# Nanobody mutations against a DUF1508 domain-containing protein

The target was a DUF1508 domain-containing protein from Flavobacteriaceae.

Target sequence: MSVFVINKRFDGNYKFVFSNRKGKIIFTSISCKRKSDCQLIIEALQNNYDMFVITKTKTPRGKFFFRVSKGGLVLASSRRYASDYSLQKGIDYANRWIEQSEMLDLPEEDDVFSTPAEDIFTS

Starting nanobody, numbered sequentially: QLQLVESGGGLVQAGGSLRLSCTASGSYKYMGWFRQGPGKEREFVAVINRGGDFTYYVDSVKGRFTISRDNAKNTLYLQMNSLKSEDTAVYYCAAFETSRGRTKSYWGKGTRVTVSS

The two are predicted to dock like this:
Amino acid sequence: MSVFVINKRFDGNYKFVFSNRKGKIIFTSISCKRKSDCQLIIEALQNNYDMFVITKTKTPRGKFFFRVSKGGLVLASSRRYASDYSLQKGIDYANRWIEQSEMLDLPEEDDVFSTPAEDIFTS
Amino acid sequence: QLQLVESGGGLVQAGGSLRLSCTASGSYKYMGWFRQGPGKEREFVAVINRGGDFTYYVDSVKGRFTISRDNAKNTLYLQMNSLKSEDTAVYYCAAFETSRGRTKSYWGKGTRVTVSS
């Protein structure tokens, strides 16, 4: 089972990753200001994947990655791959499983922050 | 009512190890660990699905921490190795399910981990 995971970053922005069953990241999104922006992009990937463009790129150091775009906007970039073959396997995995994936919307600050945390520096 | 009870926290020297446990009164599709250091926002640490075949870690603990679960005992574990002072925090067990844009979550009260240099 493949999973999109939404995380809140240090700066208060959100990103998501698309992961395989073993938790290896296939690609990572751009920063979004709101969690709902991440959710909308993920839903579009899950429901309308054929509207997205996959573009292969080589780095100056000979590594490979791909970008995921819609309407001329880059929305995500893959991990780095050592070869075109392994890059294509990553693309093939996304093509096969992205529409069947789950969205794991990791909890953000909620009622836990409204409850005083125990002092973690005394035992 | 679902309850989550963490244990295994304590004081440990840098480079040491601890194993955290969390006993749940029920079973959930995802369970995970979060932590909150002094004066910091709560941050994600690790998550595991019911089958145990999906795990995901924050980069800062990858390779040092291992999340696992025992479904027969409704118990979640976090093996923490090569501990650093930056790992000092209250560690919270979480159980949750996600549906389209919303997460239903349940939290323990936390267990304190202090890593001394």
């Amino acid at each position: 089972m493949s999973v999109f995971v939404i995380n809140k970053r240090f700066d208060g922005n959100y990103k998501f990753v698309f992961s395989n069953r073993k938790g290896k990241i296939i690609f990572t999104s751009i920063s979004c200001k709101r969690k709902s922006d991440c959710q909308l992009i993920i839903e579009a990937l899950q429901n309308n994947y054929d509207m997205f463009v996959i573009t292969k790129t080589k780095t100056p150091r000979g590594k490979f990655f791909f970008r995921v775009s819609k309407g001329g906007l880059v929305l995500a970039s893959s991990r780095r791959y050592a070869s075109d073959y392994s890059l294509q396997k990553g693309i093939d995995y996304a093509n096969r499983w992205i529409e069947q994936s789950e969205m794991l919307d990791l909890p953000e600050e909620d009622d836990v922050f409204s409850t005083p945390a125990e002092d973690i520096f005394t035992s | 009512q679902l309850q989550l009870v963490e244990s295994g926290g304590g004081l440990v020297q840098a480079g040491g190890s601890l194993r955290l446990s969390c006993t749940a009164s029920g079973s959930y599709k995802y369970m995970g660990w979060f932590r909150q250091g002094p004066g910091k926002e709560r941050e994600f640490v690790a998550v595991i699905n019911r089958g145990g075949d999906f795990t995901y870690y924050v980069d800062s603990v990858k390779g040092r921490f291992t999340i696992s679960r025992d479904n027969a005992k409704n118990t979640l574990y976090l093996q923490m190795n090569s501990l650093k002072s930056e790992d000092t925090a209250v560690y919270y067990c979480a159980a949750f399910e996600t549906s389209r844009g919303r997460t239903k979550s349940y939290w323990g009260k936390g267990t304190r981990v202090t890593v001394s240099s």

All structures and binding effects described here were predicted by a model, and none was measured experimentally.

## Design 1: p.Gly101Arg and p.Thr103Tyr

Together, p.Gly101Arg and p.Thr103Tyr were predicted to leave binding about the same. Binder position 101 lost its backbone hydrogen bond to target Gln39. In a shifted pose, position 103 stayed against target Pro107 and traded a hydrogen bond to the Asp105 backbone for one to Asp111. The starting nanobody remained the parent.

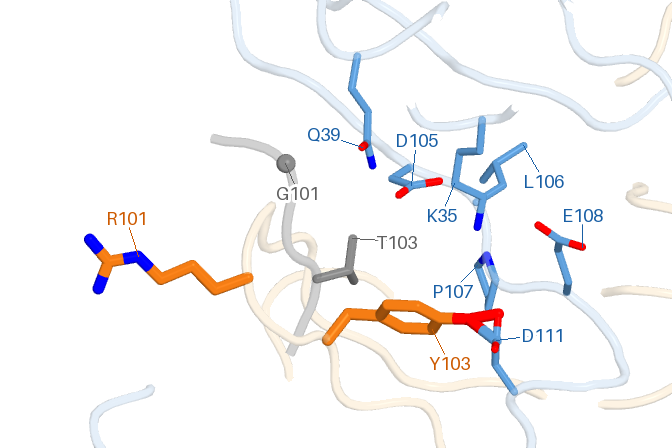
Mutations p.Gly101Arg and p.Thr103Tyr with target Gln39, Asp105, Pro107 and Asp111, showing old side chains in gray, new ones in orange and target residues in blue. These views use one predicted model apiece and draw its polar contacts as dashes; a bond that most other predictions lack is treated as absent in the text.

## Design 2: p.Arg102Ile

The mutation p.Arg102Ile made no appreciable difference to predicted binding. The arginine had only grazed target Asp105, and isoleucine found no lasting partner, so there was probably little to lose.

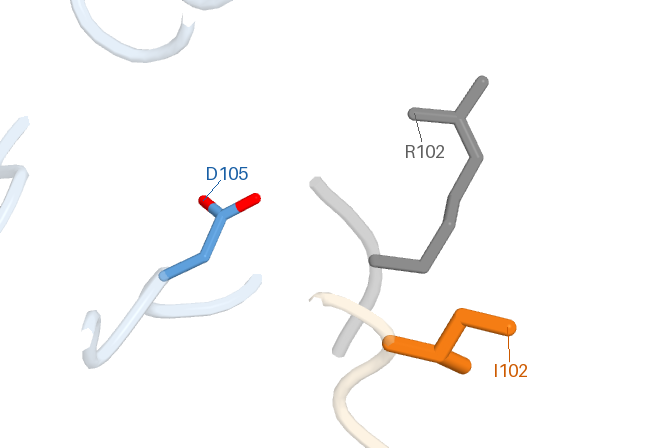
Mutation p.Arg102Ile with target Asp105.

## Design 3: p.Thr98Met

With p.Thr98Met, predicted binding was essentially unchanged. Both threonine and methionine rested against target Leu104, and the longer, more hydrophobic side chain reached no additional residue.

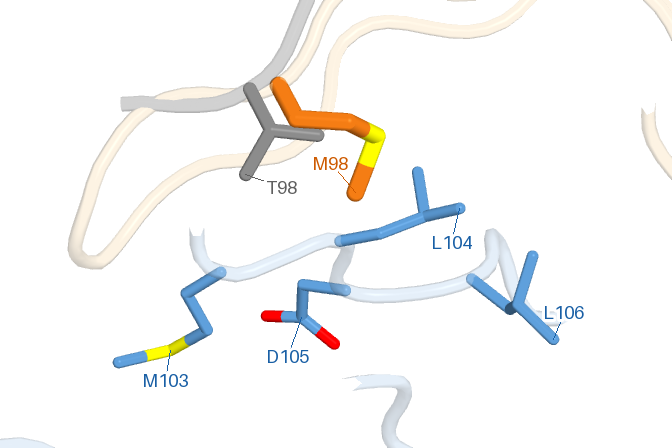
Mutation p.Thr98Met with target Met103 through Leu106.

## Design 4: p.Asn49Arg and p.Glu97Asp

The pair p.Asn49Arg and p.Glu97Asp was predicted to improve binding. Binder Asn49 had made no stable contact, whereas the long, positively charged arginine formed a salt bridge with target Glu102, lay against Met1 and hydrogen-bonded to its backbone. Binder Thr98 loosened from target Leu104.

Neither acidic residue at position 97 engaged the target, making Arg49 the likelier cause, although it was not tested alone. This design became the parent.

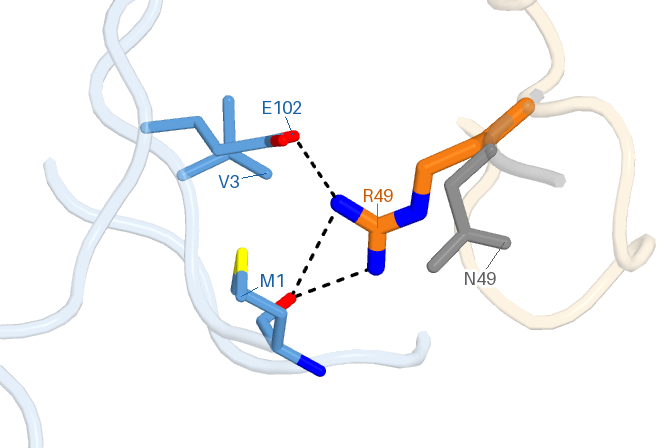
Mutation p.Asn49Arg with target Met1, Val3 and Glu102.

## Design 5: p.Thr98Asn and p.Ser99Lys

Predicted binding held level after p.Thr98Asn and p.Ser99Lys. The asparagine hydrogen-bonded to the target backbone at Met103 and Asp105, while position 99 stayed unengaged. Elsewhere, binder Arg100 gained a salt bridge with target Glu43, and binder Phe54 left target Gly23. The added polar contacts brought no evident benefit, and the parent was kept.

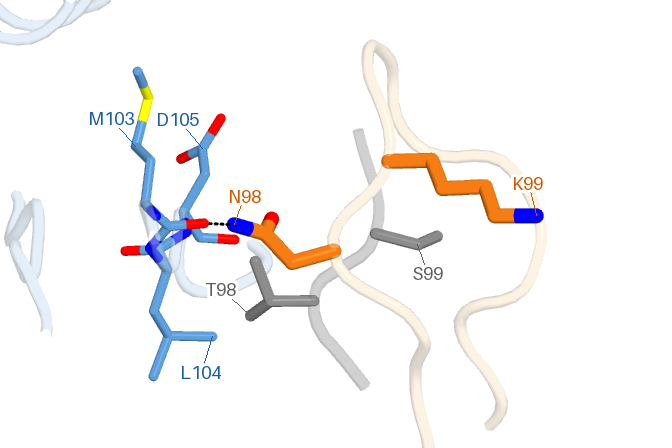
Mutations p.Thr98Asn and p.Ser99Lys with target Met103, Leu104 and Asp105.

## Design 6: p.Arg100Tyr

The mutation p.Arg100Tyr was predicted to impair binding and was dropped. The pose moved, but neither the parent's arginine nor the tyrosine touched the target consistently, so the contacts did not explain the loss.

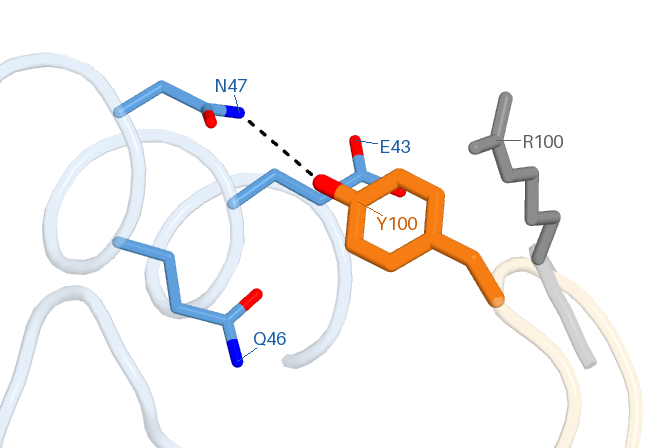
Mutation p.Arg100Tyr with target Glu43, Gln46 and Asn47.

## Design 7: p.Phe54Trp

Binding was predicted to improve with p.Phe54Trp. Phenylalanine had lain against target Val3, Arg21 and Gly23. Tryptophan kept these neighbors and also reached Val5, Lys22 and Leu104, while hydrogen bonds to target Ser19 and the Asn20 backbone replaced a backbone bond to Arg21.

The indole ring offers a broader surface and an NH donor, which plausibly suited this partly hydrophobic, partly polar patch. This design became the parent.

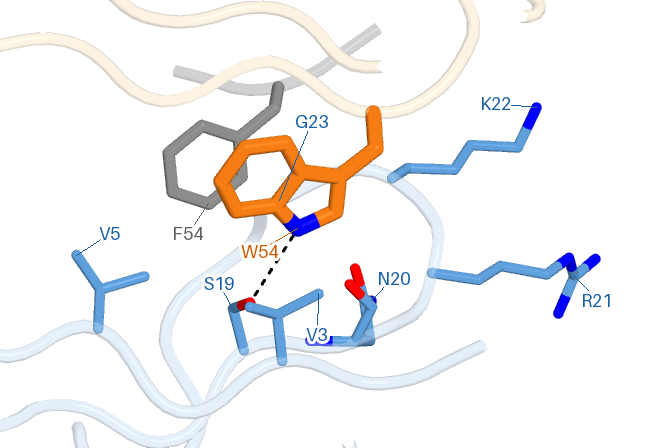
Mutation p.Phe54Trp with target Val3, Val5 and Ser19 through Gly23.

## Design 8: p.Arg49Ser and p.Trp54Phe

Combining p.Arg49Ser with p.Trp54Phe was predicted to impair binding severely. The short serine lost arginine's salt bridge to target Glu102 and its hydrogen bonds to the Met1 and Arg21 backbones. Phenylalanine covered less of the target and lacked the bonds to Ser19 and Asn20. The pose shifted, and a new salt bridge between binder Asp53 and target Arg21 apparently could not compensate.

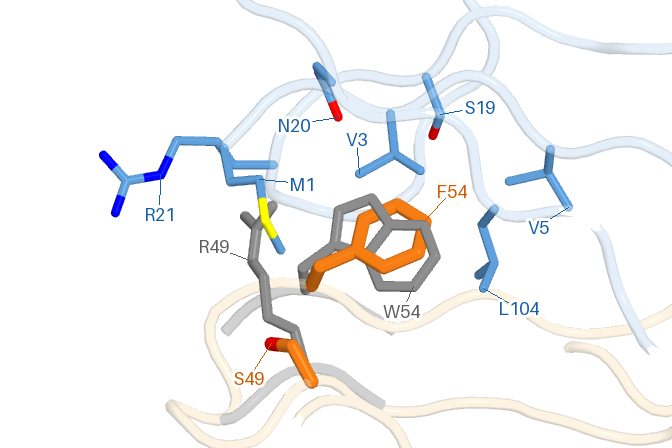
Mutations p.Arg49Ser and p.Trp54Phe with target Met1, Val3, Ser19 and Arg21.

## Design 9: p.Phe96Tyr

The mutation p.Phe96Tyr was predicted to impair binding. Tyrosine kept the contact with target Pro107 and added Leu104, while binder Phe34 lost target Leu106. Placing a hydroxyl among nonpolar side chains may have been costly, though the contacts gave no clear answer.

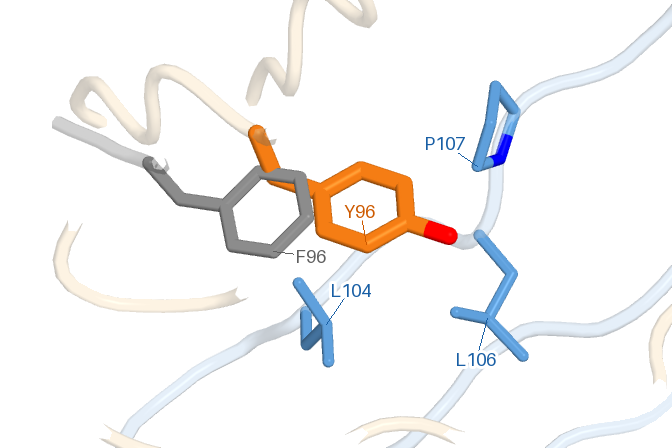
Mutation p.Phe96Tyr with target Leu104, Leu106 and Pro107.

## Design 10: p.Trp54Phe and p.Thr98Ser

Together, p.Trp54Phe and p.Thr98Ser were predicted to impair binding. In an altered pose, phenylalanine retained only target Val3, Val5 and Arg21, without tryptophan's hydrogen bonds, and serine merely brushed target Leu104. Since position 98 had tolerated other residues, losing tryptophan was the more probable cause.

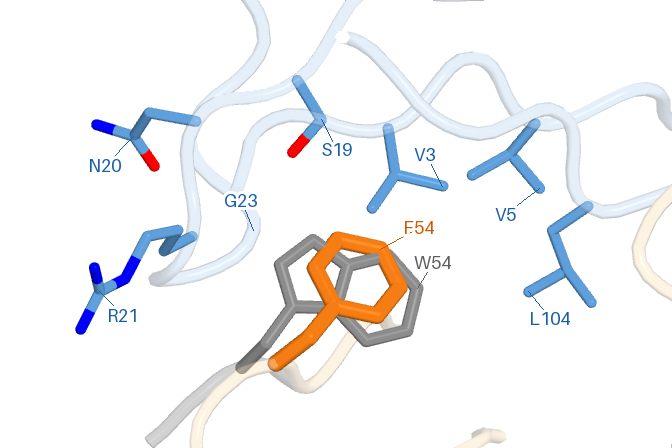
Mutation p.Trp54Phe with target Val3, Val5, Ser19 and Arg21.

## Design 11: p.Trp54Glu

With p.Trp54Glu, binding was predicted to be greatly impaired. The nanobody could no longer be placed reliably, so no new contacts could be read. A smaller, charged side chain was presumably a poor substitute for a ring covering target Val3, Val5 and Leu104.

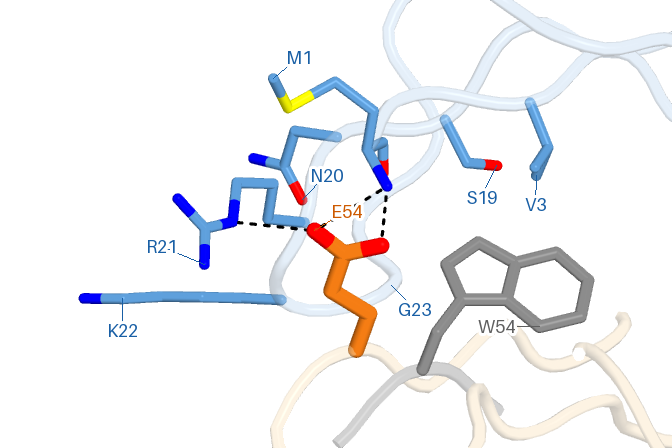
Mutation p.Trp54Glu with target Val3 and Ser19 through Gly23.

## Design 12: p.Trp54Ser and p.Phe96Ile

The pair p.Trp54Ser and p.Phe96Ile was predicted to impair binding sharply. No trustworthy pose emerged. Serine was probably too small to span tryptophan's patch, but its effect could not be separated from that of removing the aromatic ring beside target Pro107.

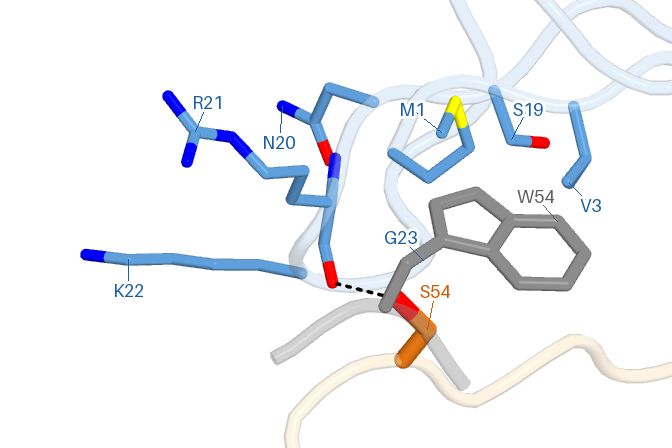
Mutation p.Trp54Ser with target Val3 and Ser19 through Gly23.

## Design 13: p.Arg49Gly and p.Ser105Phe

Introducing p.Arg49Gly and p.Ser105Phe was predicted to impair binding. Glycine gave up arginine's links to target Glu102, Met1 and Arg21, while phenylalanine kept serine's contact with target Pro107 and added Asp111. The pose changed, and binder Trp54 lost its hydrogen bond to target Asn20. Either mutation could have contributed.

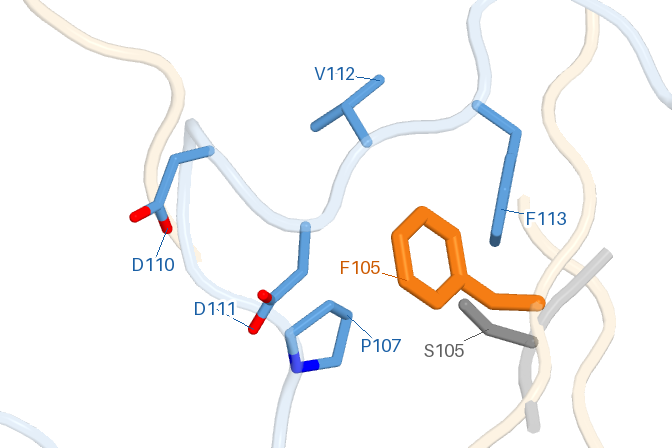
Mutation p.Ser105Phe with target Pro107 and Asp110 through Phe113.

## Design 14: p.Trp54Phe and p.Ser105Tyr

A large impairment of binding was predicted for p.Trp54Phe with p.Ser105Tyr. Phenylalanine touched only target Val3 and Arg21. In the shifted pose, tyrosine lay against target Pro107 and Asp111 and hydrogen-bonded to the Asp105 backbone, while binder Thr103 lost its own bond there. The loss exceeded that of design 10, suggesting that bulk at position 105 added to the cost.

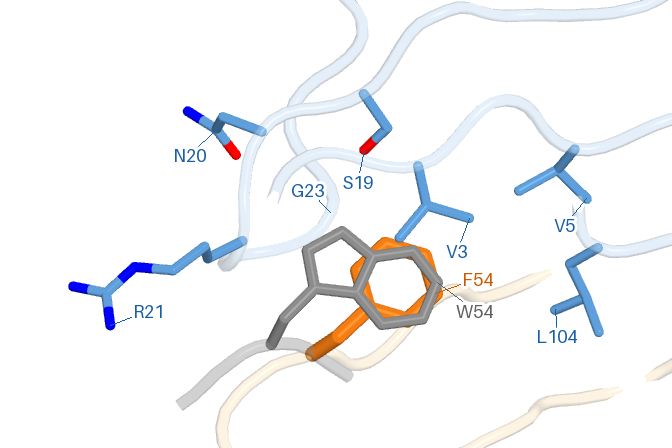
Mutation p.Trp54Phe with target Val3, Ser19, Arg21 and Leu104.

## Design 15: p.Ser105Trp

On its own, p.Ser105Trp was predicted to impair binding. The new ring reached target Leu106 as well as Pro107, but binder Phe34 and Phe96 lost their respective contacts with those residues. Binder Trp54 also lost its bond to target Asn20. A large side chain here seemed to displace existing packing, and design 7 remained the parent.

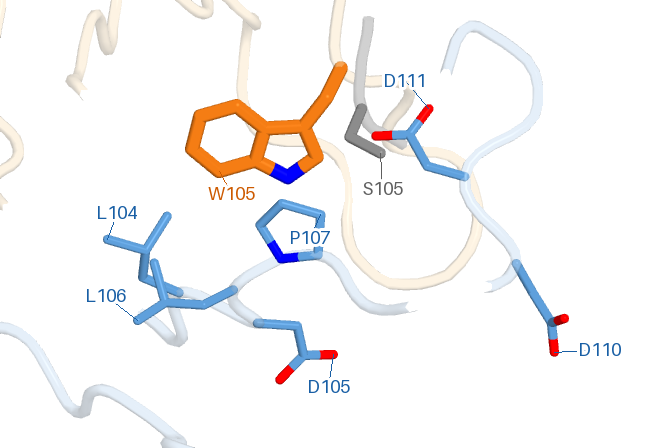
Mutation p.Ser105Trp with target Leu104 through Pro107.

## Design 16: p.Arg50Val and p.Asp53Thr

Together, p.Arg50Val and p.Asp53Thr were predicted to improve binding. Binder position 50 had no stable contact before or after. Aspartate had only skimmed target Arg21 and Lys22, whereas threonine hydrogen-bonded to the Arg21 backbone. As the pose adjusted, binder Trp54 gained a backbone bond to the same residue, although binder Arg49 lost its bonds to the target backbone.

A closer fit along this target loop may explain the gain, but neither mutation was isolated. This design became the parent.

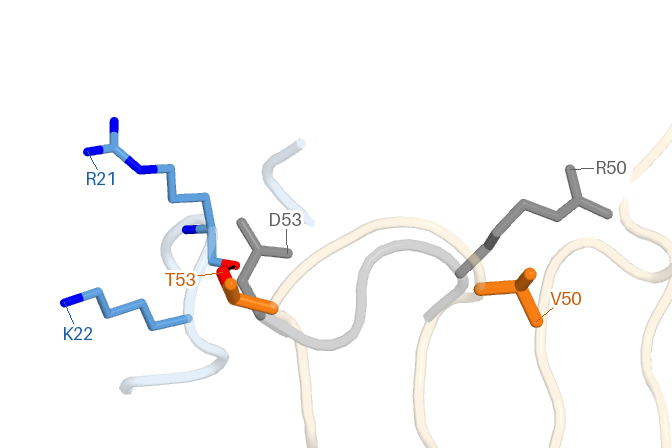
Mutations p.Arg50Val and p.Asp53Thr with target Arg21 and Lys22, the old binder overlaid on the new pose.

## Design 17: p.Trp54Met

The mutation p.Trp54Met was predicted to impair binding greatly. Methionine kept target Val3 and Arg21, including the backbone bond, but lost Val5, Gly23, Leu104 and the hydrogen bond to Ser19. The pose moved, and binder Tyr56 lost its hydrogen bond to target Asn7. Hydrophobicity alone appeared insufficient to replace the indole.

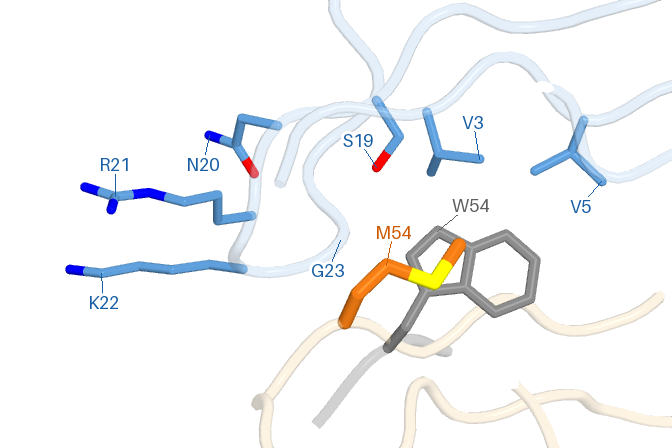
Mutation p.Trp54Met with target Val3, Val5 and Ser19 through Gly23.

## The resulting nanobody

Design 16 was the best overall, with predicted binding far better than at the start. It carried p.Asn49Arg, p.Arg50Val, p.Asp53Thr, p.Phe54Trp and p.Glu97Asp, and its interface was modelled with confidence.

Final sequence: QLQLVESGGGLVQAGGSLRLSCTASGSYKYMGWFRQGPGKEREFVAVIRVGGTWTYYVDSVKGRFTISRDNAKNTLYLQMNSLKSEDTAVYYCAAFDTSRGRTKSYWGKGTRVTVSS

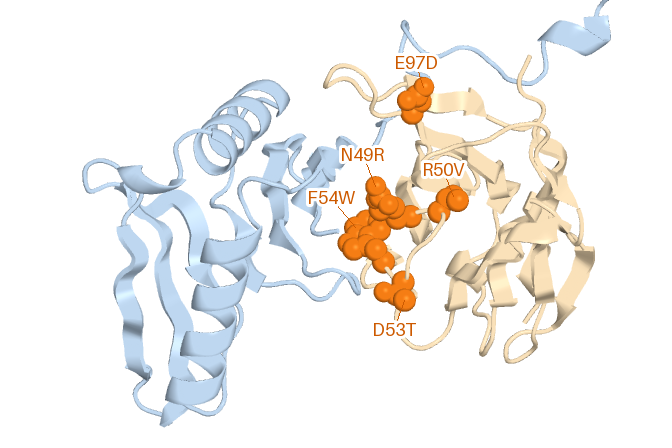
The whole final complex, with the target pale blue, the binder pale orange and side chains that differ from the start as orange spheres.

## What this target wants from a binder

The predictions most clearly favored tryptophan at binder position 54, covering target Val3, Val5 and Leu104 and hydrogen-bonding to Ser19. They also favored arginine at 49, which joined binder Lys29 and Tyr30 around target Glu102, and threonine at 53, bonded to the target's Arg21 backbone. The evidence for those two came only from paired mutations.

Binder Phe34, Phe44, Val47, Phe96 and Trp107 supplied a nonpolar surface for target Leu104, Leu106 and Pro107, while binder Tyr56 covered target Val5, Val17 and Ile25.

The predictions disfavored smaller or charged replacements at 54, very short residues at 49, tyrosine at 96 or 100, and aromatic bulk in place of serine at 105. The mutations tried at 98, 99 and 101 through 103 offered no predicted gain, even when they added contacts.